The target is an ABM domain-containing protein from Micrococcaceae, possibly a single domain of a longer chain. The binder is a nanobody, numbered sequentially along its chain rather than by an antibody scheme.

Target sequence: MIRTQLPLKTRPGLVQGVLDFYADRGILARSLAQPGCLAAEIRVPLPVQDYVVVSAVWESESAYQSWVGNPERATAAKDLNALLDNAEDHLGDAEISVIHDFRAARPGSTAS

Starting nanobody: QVQLQESGGGLEQAGDSLRLSCAASGLAFSRRNMGWFRQAPGKEREFVAYISSTGGFTYYTNSVKGRFTISRDNAKNTVYLQMNSLKPEDTAVYYCARVPSLFGRQSVENAKYWGQGTQVTVSS

Folding the sequences together gives this model.
């Protein structure tokens, strides 16, 4: 089980624009609908700067990479790019971590 | 400043093997997905191989599957292309590049930091 964390530097003042884009396009729901996607979120680091982090949990790196190769994802990314700072080092690669141990305080979700 | 420098090209015969290297300098190599691309004379640059930042996922164009292997050494900031069973159609200038995952795995249009390339020539 892995976590992906995709930092996206926004153009100045466009954090809300990126959040709205994700909501209007339902991008997190589309990610979650992919085979092997277990969770998805978008975060705004504090203190607020021109940055968001898109994160997801996947059964495997191969499951994540199937989403990376999805043509619908590529189409949305082209439109999203207009809101992003395209400085070379800030764009487009997720950090990938193995989830060694995971615990949650709210076990009310019981898809067991 | 990210700089990519390819090396290891040469003149080979069909059936031979060759290993290309791409030395990266600049920030955050271990966080970058990388690819090999090639440009044959009179043709557009095309995708050859992709490797994820972890090295745990690779992807190849159909014409090189089973013959070429992409790998990386994050301690040396280097990506490799092992080319086995070379064919005359593999003749091209080979380039490495950063492949931002936001735009997919094989996008020539969105690949970054093109080096000078290394010539591979395969005679029959």
């Amino acid at each position: 089980m892995i976590r992906t964390q995709l930092p996206l530097k926004t153009r100045p003042g466009l954090v809300q624009g990126v959040l709205d884009f994700y909501a209007d396009r339902g991008i997190l729901a589309r990610s979650l609908a992919q085979p092997g996607c277990l969770a998805a979120e978008i975060r705004v680091p504090l203190p607020v700067q021109d940055y968001v982090v898109v994160s997801a949990v996947w059964e495997s790196e191969s499951a994540y990479q199937s989403w990376v190769g999805n043509p619908e994802r590529a189409t949305a990314a082209k439109d999203l790019n207009a809101l992003l700072d395209n400085a070379e080092d800030h764009l487009g690669d997720a950090e990938i971590s193995v989830i060694h141990d995971f615990r949650a305080a709210r076990p009310g979700s019981t898809a067991s | 400043q990210v700089q990519l420098q390819e090396s290891g090209g040469g003149l080979e015969q069909a059936g031979d093997s060759l290993r290309l290297s791409c030395a990266a300098s600049g920030l955050a190599f271990s966080r970058r997905n990388m690819g090999w691309f090639r440009q044959a004379p009179g043709k557009e640059r095309e995708f050859v191989a992709y490797i994820s930042s972890t090295g745990g996922f690779t992807y190849y164009t159909n014409s090189v599957k089973g013959r070429f292997t992409i790998s990386r050494d994050n301690a040396k900031n280097t990506v490799y292309l092992q080319m086995n069973s070379l064919k005359p159609e593999d003749t091209a200038v080979y380039y490495c590049a950063r492949v931002p995952s936001l735009f997919g795995r094989q996008s020539v249009e969105n690949a970054k930091y093109w080096g000078q390339g290394t010539q591979v020539t395969v005679s029959s």

The site spans the target's helical residues from E61 to N81, a loop running from L84 to A94 that includes the acidic E88, D89 and D93, and strand residues L6 and I96. Nothing here is measured: every structure and outcome comes from a structure prediction model. Each mutant is made from the working design, the best so far, and compared with it.

## Position 54

Q: What does T54F do in the binder's CDR2?

A: The mutant scores far below the starting design. T54 hydrogen-bonds to target E61 and rests against I96, whereas F54 leaves the model without a reliable binding pose. Phenylalanine has no hydroxyl for the glutamate and is probably too bulky here. T54 stays.

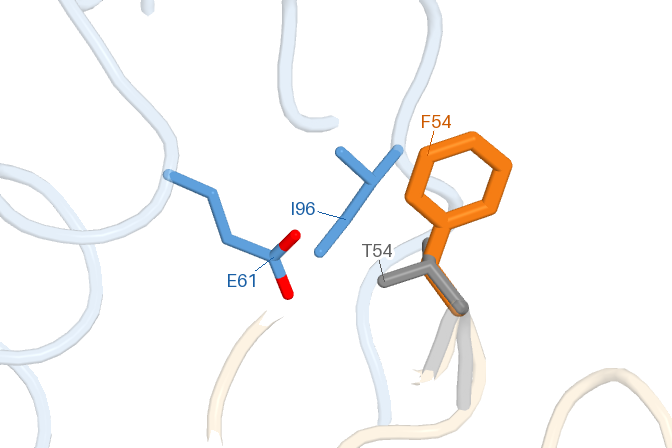
T54F laid onto the earlier design's pose near target E61 and I96, with the old side chain gray, the new one orange and target residues blue. These views use one predicted model apiece and draw its polar contacts as dashes; the discussion ignores those that don't recur across predictions.

## Position 53

Q: How does S53N, next door in CDR2, fare?

A: Predicted affinity rises. S53 has no consistent contact, but the longer asparagine hydrogen-bonds to the backbone of target A94. Binder N33 and S101 gain contacts with target D93, while S101 and L102 lose hydrogen bonds to target G92. The added reach plausibly anchors CDR2, and N53 joins the working design.

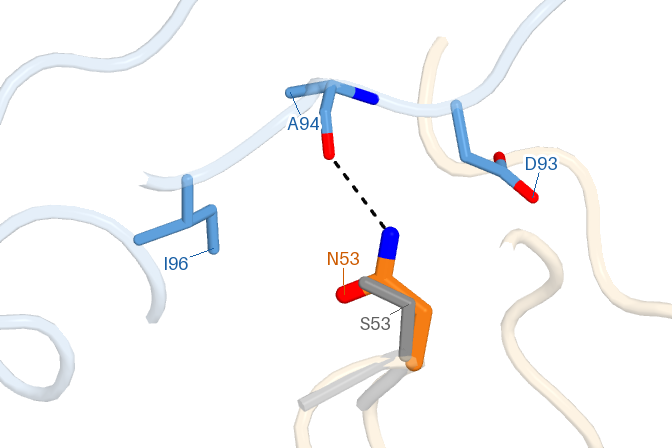
S53N with target D93, A94 and I96.

## Position 113

Q: What follows from Y113V in CDR3?

A: The calculation strongly disfavors it. Y113 hydrogen-bonds to the backbone of target E88 and D89; with valine, no dependable pose emerges. The short, branched side chain presumably cannot reach this loop, and the substitution is dropped.

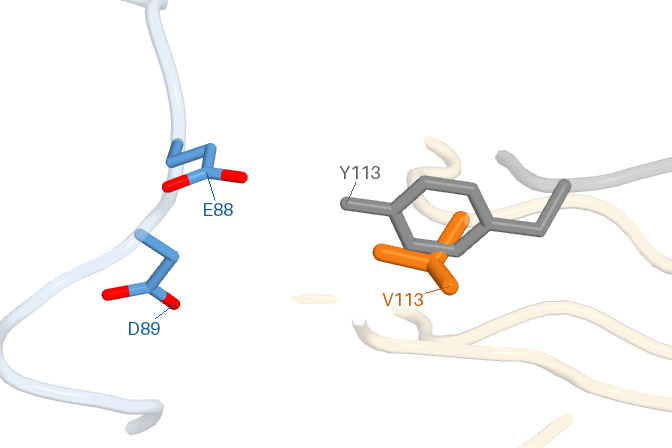
Y113V with target E88 and D89.

## Position 102

Q: What is the effect of L102D in CDR3?

A: It is predicted to impair binding severely. L102 lies against target L8, A77 and L91, and its backbone hydrogen-bonds to R73. The aspartate mutant cannot be placed with confidence, probably because burying a charge among nonpolar side chains is costly. Leucine remains.

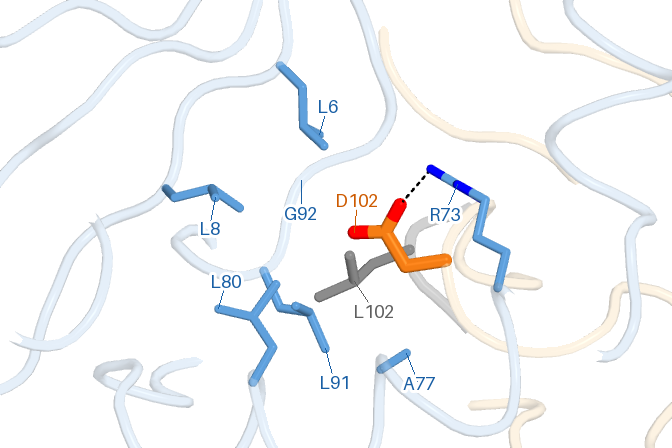
L102D with target L6, L8, R73, A77, L80 and L91.

## Position 98

Q: What happens when R98D reverses a charge in CDR3?

A: Predicted affinity falls sharply. R98 forms salt bridges with target D89 and D93 and a hydrogen bond to the L91 backbone. D98 holds no lasting contact, and binder L102 loses its bond to target R73. The acidic loop likely repels aspartate, so arginine is kept.

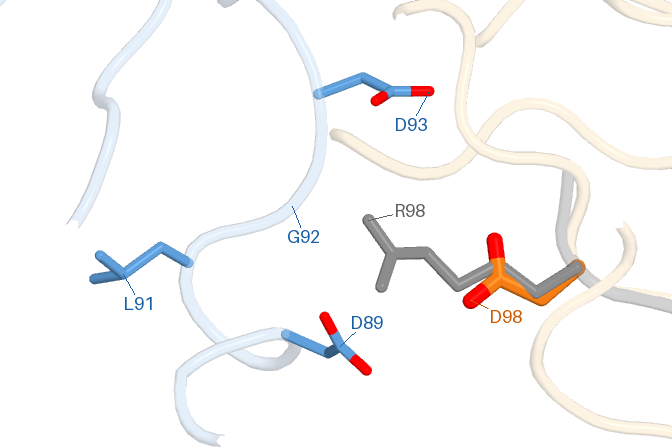
R98D with target D89, L91, G92 and D93.

## Position 105

Q: How does R105V compare with the working design?

A: It underperforms in silico. R105, in CDR3, hydrogen-bonds to the backbone of target Q65, while valine only grazes V68. A small nonpolar side chain seems to give up the bond for little in return, and it is not adopted.

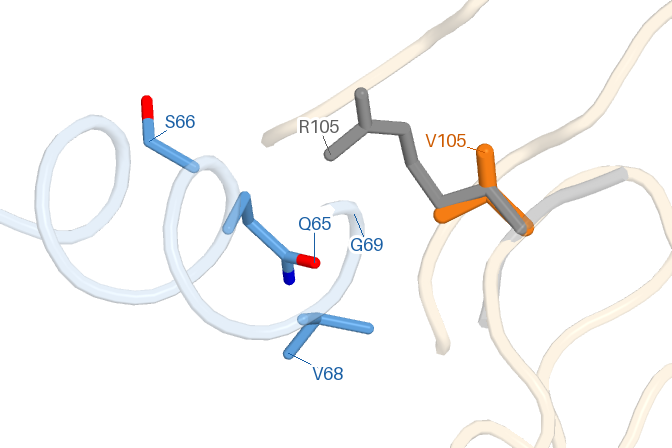
R105V with target Q65, S66, V68 and G69.

## Position 31

Q: What does R31K do in CDR1?

A: The calculation has no clear preference. R31 forms a salt bridge with target E95 in the starting design, but in the working design it only brushes D93, as does lysine. The position appears peripheral, and R31 stays.

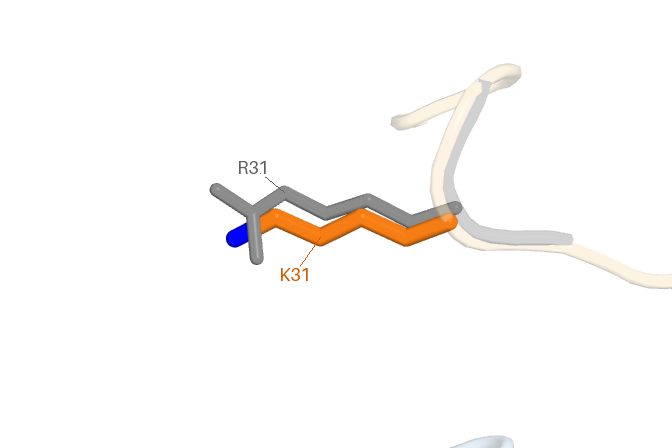
R31K, with no target residue close enough to be drawn.

## Position 102 again

Q: What about an aromatic side chain, L102Y?

A: The mutant scores below the working design. Tyrosine keeps leucine's contacts with target R73, A77 and L91, loses L8, and adds L6, L80 and G92. Elsewhere, binder K112 and Y113 lose hydrogen bonds to the backbone of target N86 and E88. The larger ring may fit only at the expense of that grip, so L102 is retained.

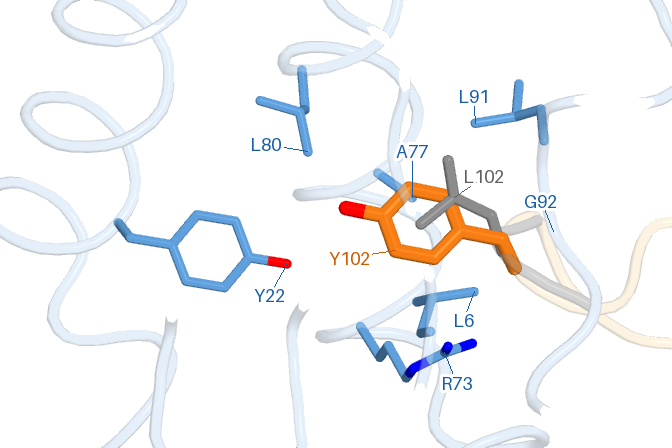
L102Y with target L6, R73, A77, L80, L91 and G92.

## Position 105 again

Q: How does an acidic residue fare, with R105E?

A: Predicted affinity falls. Arginine's bond to the target Q65 backbone disappears, and glutamate merely skims Q65, V68 and G69. Binder S101 gains contacts, but N33 and K112 lose some. Glutamate cannot donate a hydrogen bond as arginine does, which may explain the result. It is set aside.

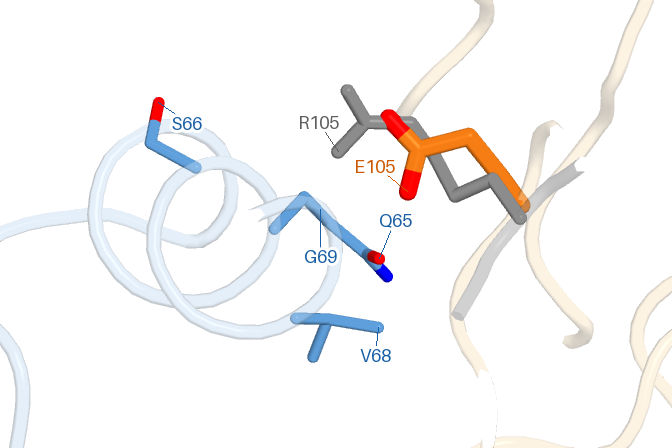
R105E with target Q65, S66, V68 and G69.

## Position 100

Q: What comes of P100K in CDR3?

A: It underperforms by a wide margin in silico. Proline hardly meets target D93, and lysine makes only glancing contacts along the same loop. Binder K112 gains a salt bridge to target D89, while N33 loses contacts with D93. These shifts hardly explain so large an effect; proline may hold CDR3 in shape. P100 stays.

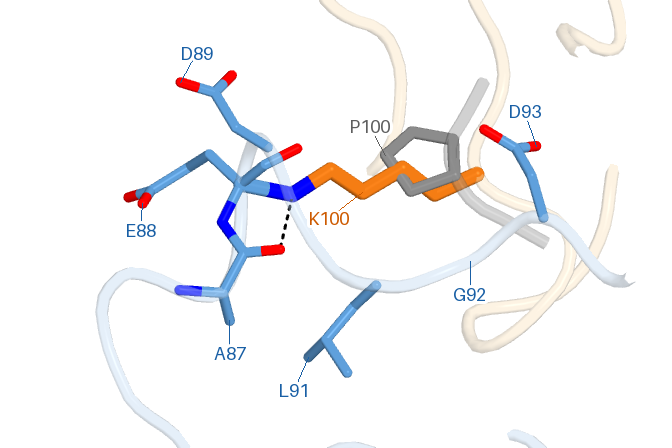
P100K with target D89, L91, G92 and D93.

## Position 105 with histidine

Q: What does R105H change?

A: It is predicted to improve binding. In place of arginine's bond to the backbone, histidine hydrogen-bonds to target Q65 and lies against both Q65 and V68. Binder Y113 gains packing with target D89, though F57 loses some with E61 and S62. A compact polar ring seems to suit this partly polar helix surface, and H105 is carried forward.

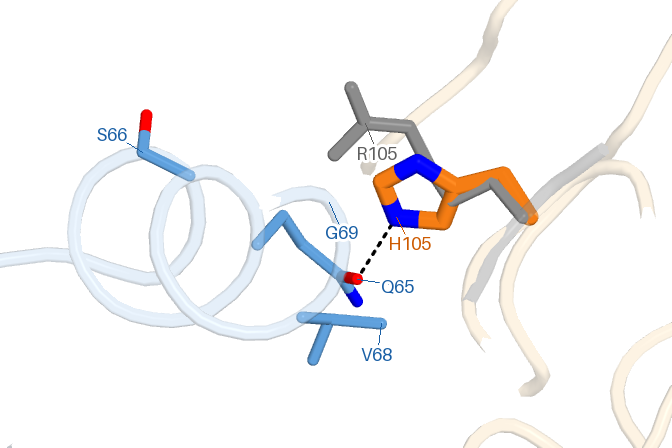
R105H with target Q65, S66, V68 and G69.

## Position 101

Q: What does the extra methyl group of S101T do in CDR3?

A: The mutant outperforms the working design in silico. Threonine preserves serine's main-chain hydrogen bonds to target R73 and D93, adds one to the A94 backbone, and nestles against L6, V68, D93 and A94. The methyl probably fills a small gap while the hydroxyl remains available. T101 enters the working design.

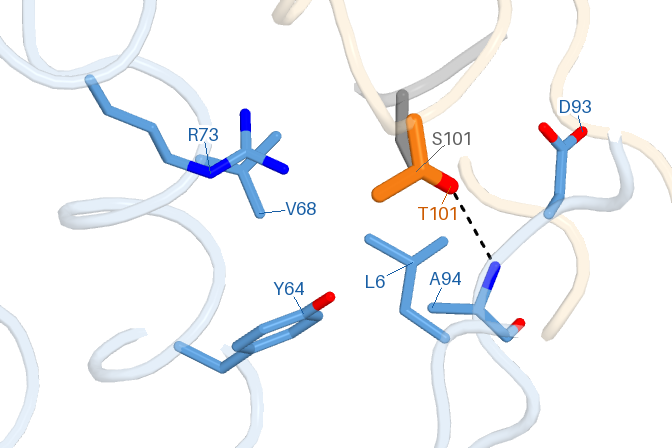
S101T with target L6, V68, R73, D93 and A94.

## Position 112

Q: How does K112R fare in CDR3?

A: Predicted affinity is essentially unchanged. Both side chains hydrogen-bond to the backbone of target N86 and E88, although arginine lacks lysine's additional bond to N86. Either long, basic residue appears to serve, and K112 is kept.

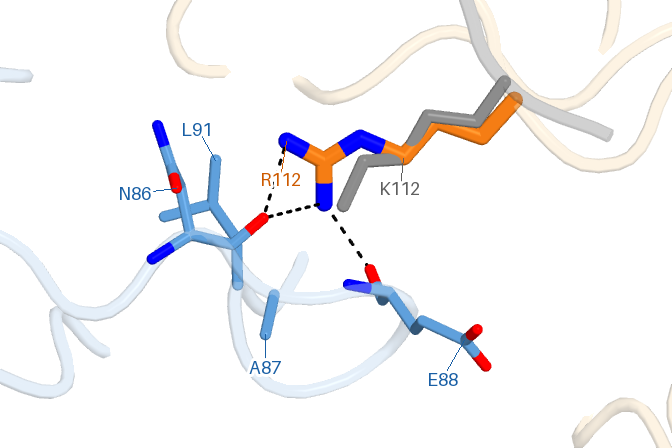
K112R with target N86, A87, E88 and L91.

## Position 105 with tyrosine

Q: What happens with a larger ring, H105Y?

A: The calculation disfavors it. Tyrosine lies against target V68 and G69 but gives up histidine's hydrogen bond and packing with Q65. Along with the valine and glutamate mutants, this suggests that a bond to Q65 matters here. Histidine remains.

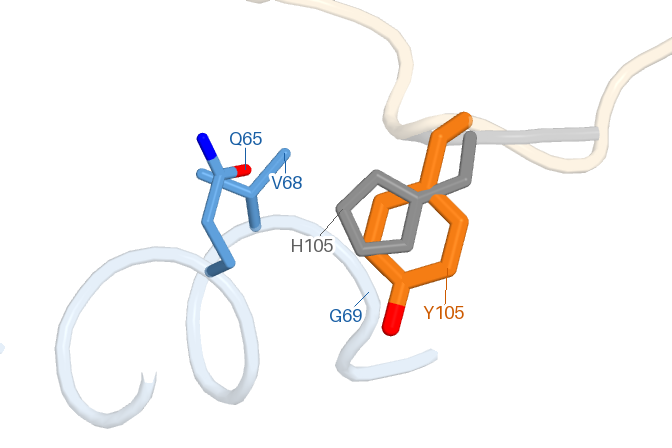
H105Y with target Q65, V68 and G69.

## Position 113 again

Q: What does removing a hydroxyl with Y113F do?

A: The mutant scores about level with the working design. Phenylalanine loses the hydrogen bonds to the backbone of target E88 and D89 but still packs against both residues. Given the valine result, the ring seems to matter more than the hydroxyl. Y113 stays.

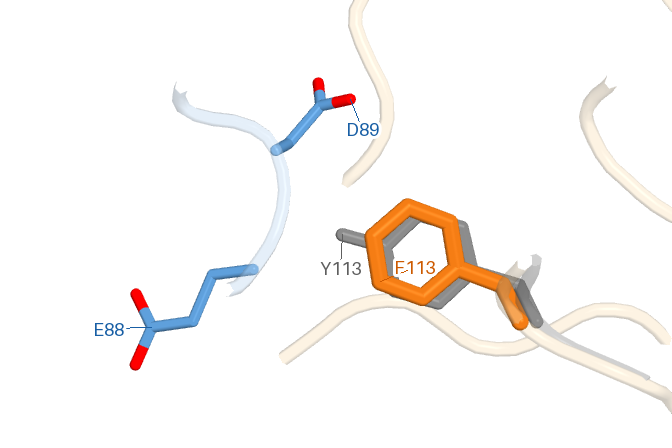
Y113F with target E88 and D89.

## Position 57

Q: What is the effect of F57Q in CDR2?

A: Predicted affinity drops steeply. F57 sits against target E61 and Q65, and glutamine touches both, plus S62, so the contacts alone do not explain the drop. A broad, rigid ring may cover the helix better than a flexible amide. F57 is retained.

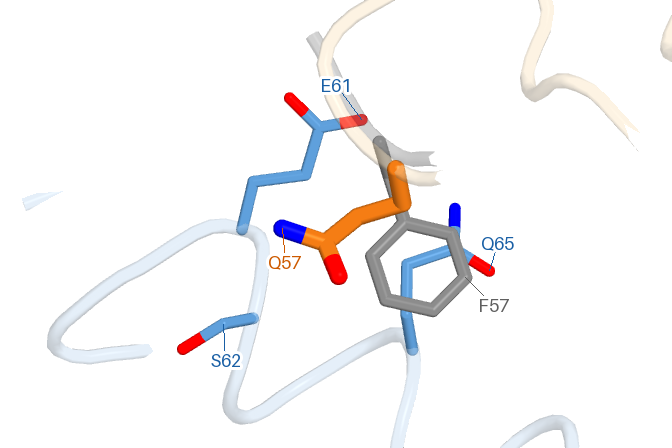
F57Q with target E61, S62 and Q65.

## Position 104

Q: What does adding a side chain with G104N do in CDR3?

A: It is predicted to impair binding. Glycine has only faint contact with target V68 and R73. Asparagine meets G69 and hydrogen-bonds to its backbone, while binder T101 gains a bond to target D93 but loses its packing with V68. The loop may need glycine's small size or backbone freedom, and G104 stays.

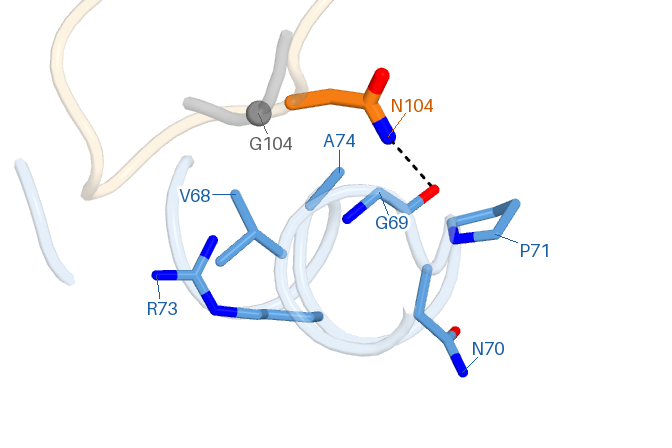
G104N with target V68, G69, N70 and R73.

## Position 103

Q: How does F103K in CDR3 compare?

A: It scores far below the working design. F103 packs against target A77 and N81, whereas lysine offers only a hydrogen bond to N81. Binder R32 and R98 also lose their salt bridges to target D89. New polar contacts apparently cannot replace the ring's packing, so F103 is kept.

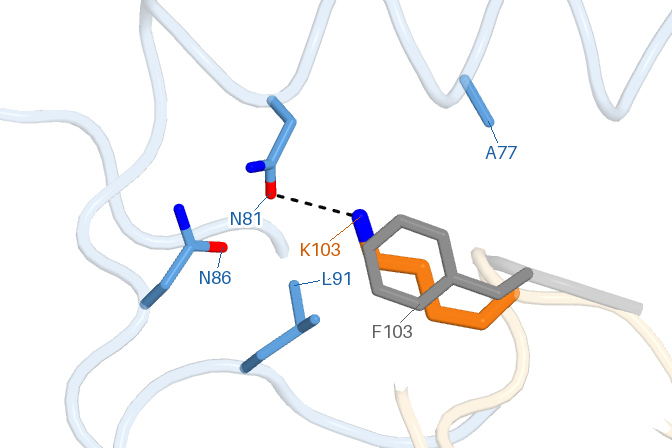
F103K with target A77, N81, N86 and L91.

## What the target wants

The best design carries S53N, R105H and S101T. It scores far above the starting nanobody, and its interface is predicted with confidence.

Final nanobody: QVQLQESGGGLEQAGDSLRLSCAASGLAFSRRNMGWFRQAPGKEREFVAYISNTGGFTYYTNSVKGRFTISRDNAKNTVYLQMNSLKPEDTAVYYCARVPTLFGHQSVENAKYWGQGTQVTVSS

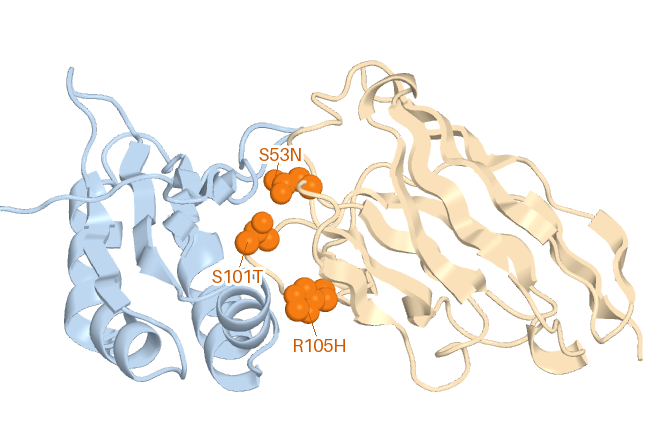
The whole final complex, with the target pale blue, the binder pale orange and the side chains that differ from the start as orange spheres.

Along the target's acidic loop, the predictions favor arginine at binder position 98, facing D89 and D93, with binder R32 also pairing with D89. They accept lysine or arginine at 112, and tyrosine or phenylalanine at 113.

In the middle of CDR3, they favor threonine at 101, leucine at 102 and phenylalanine at 103, covering the surface formed by target L6, V68, A77 and N81. Histidine is preferred at 105, where it both bonds to and packs against target Q65. In CDR2, they favor asparagine at 53 for the target's A94 backbone, the small hydroxyl-bearing threonine at 54 for E61, and an aromatic ring at 57.

The calculations argue against an acid at 98, charge at 102 or 103, extra bulk at 54 or 102, losing the ring at 57 or 113, and side chains at 105 that cannot bond to target Q65. They also favor leaving binder P100 and G104 in place, even though both make little contact.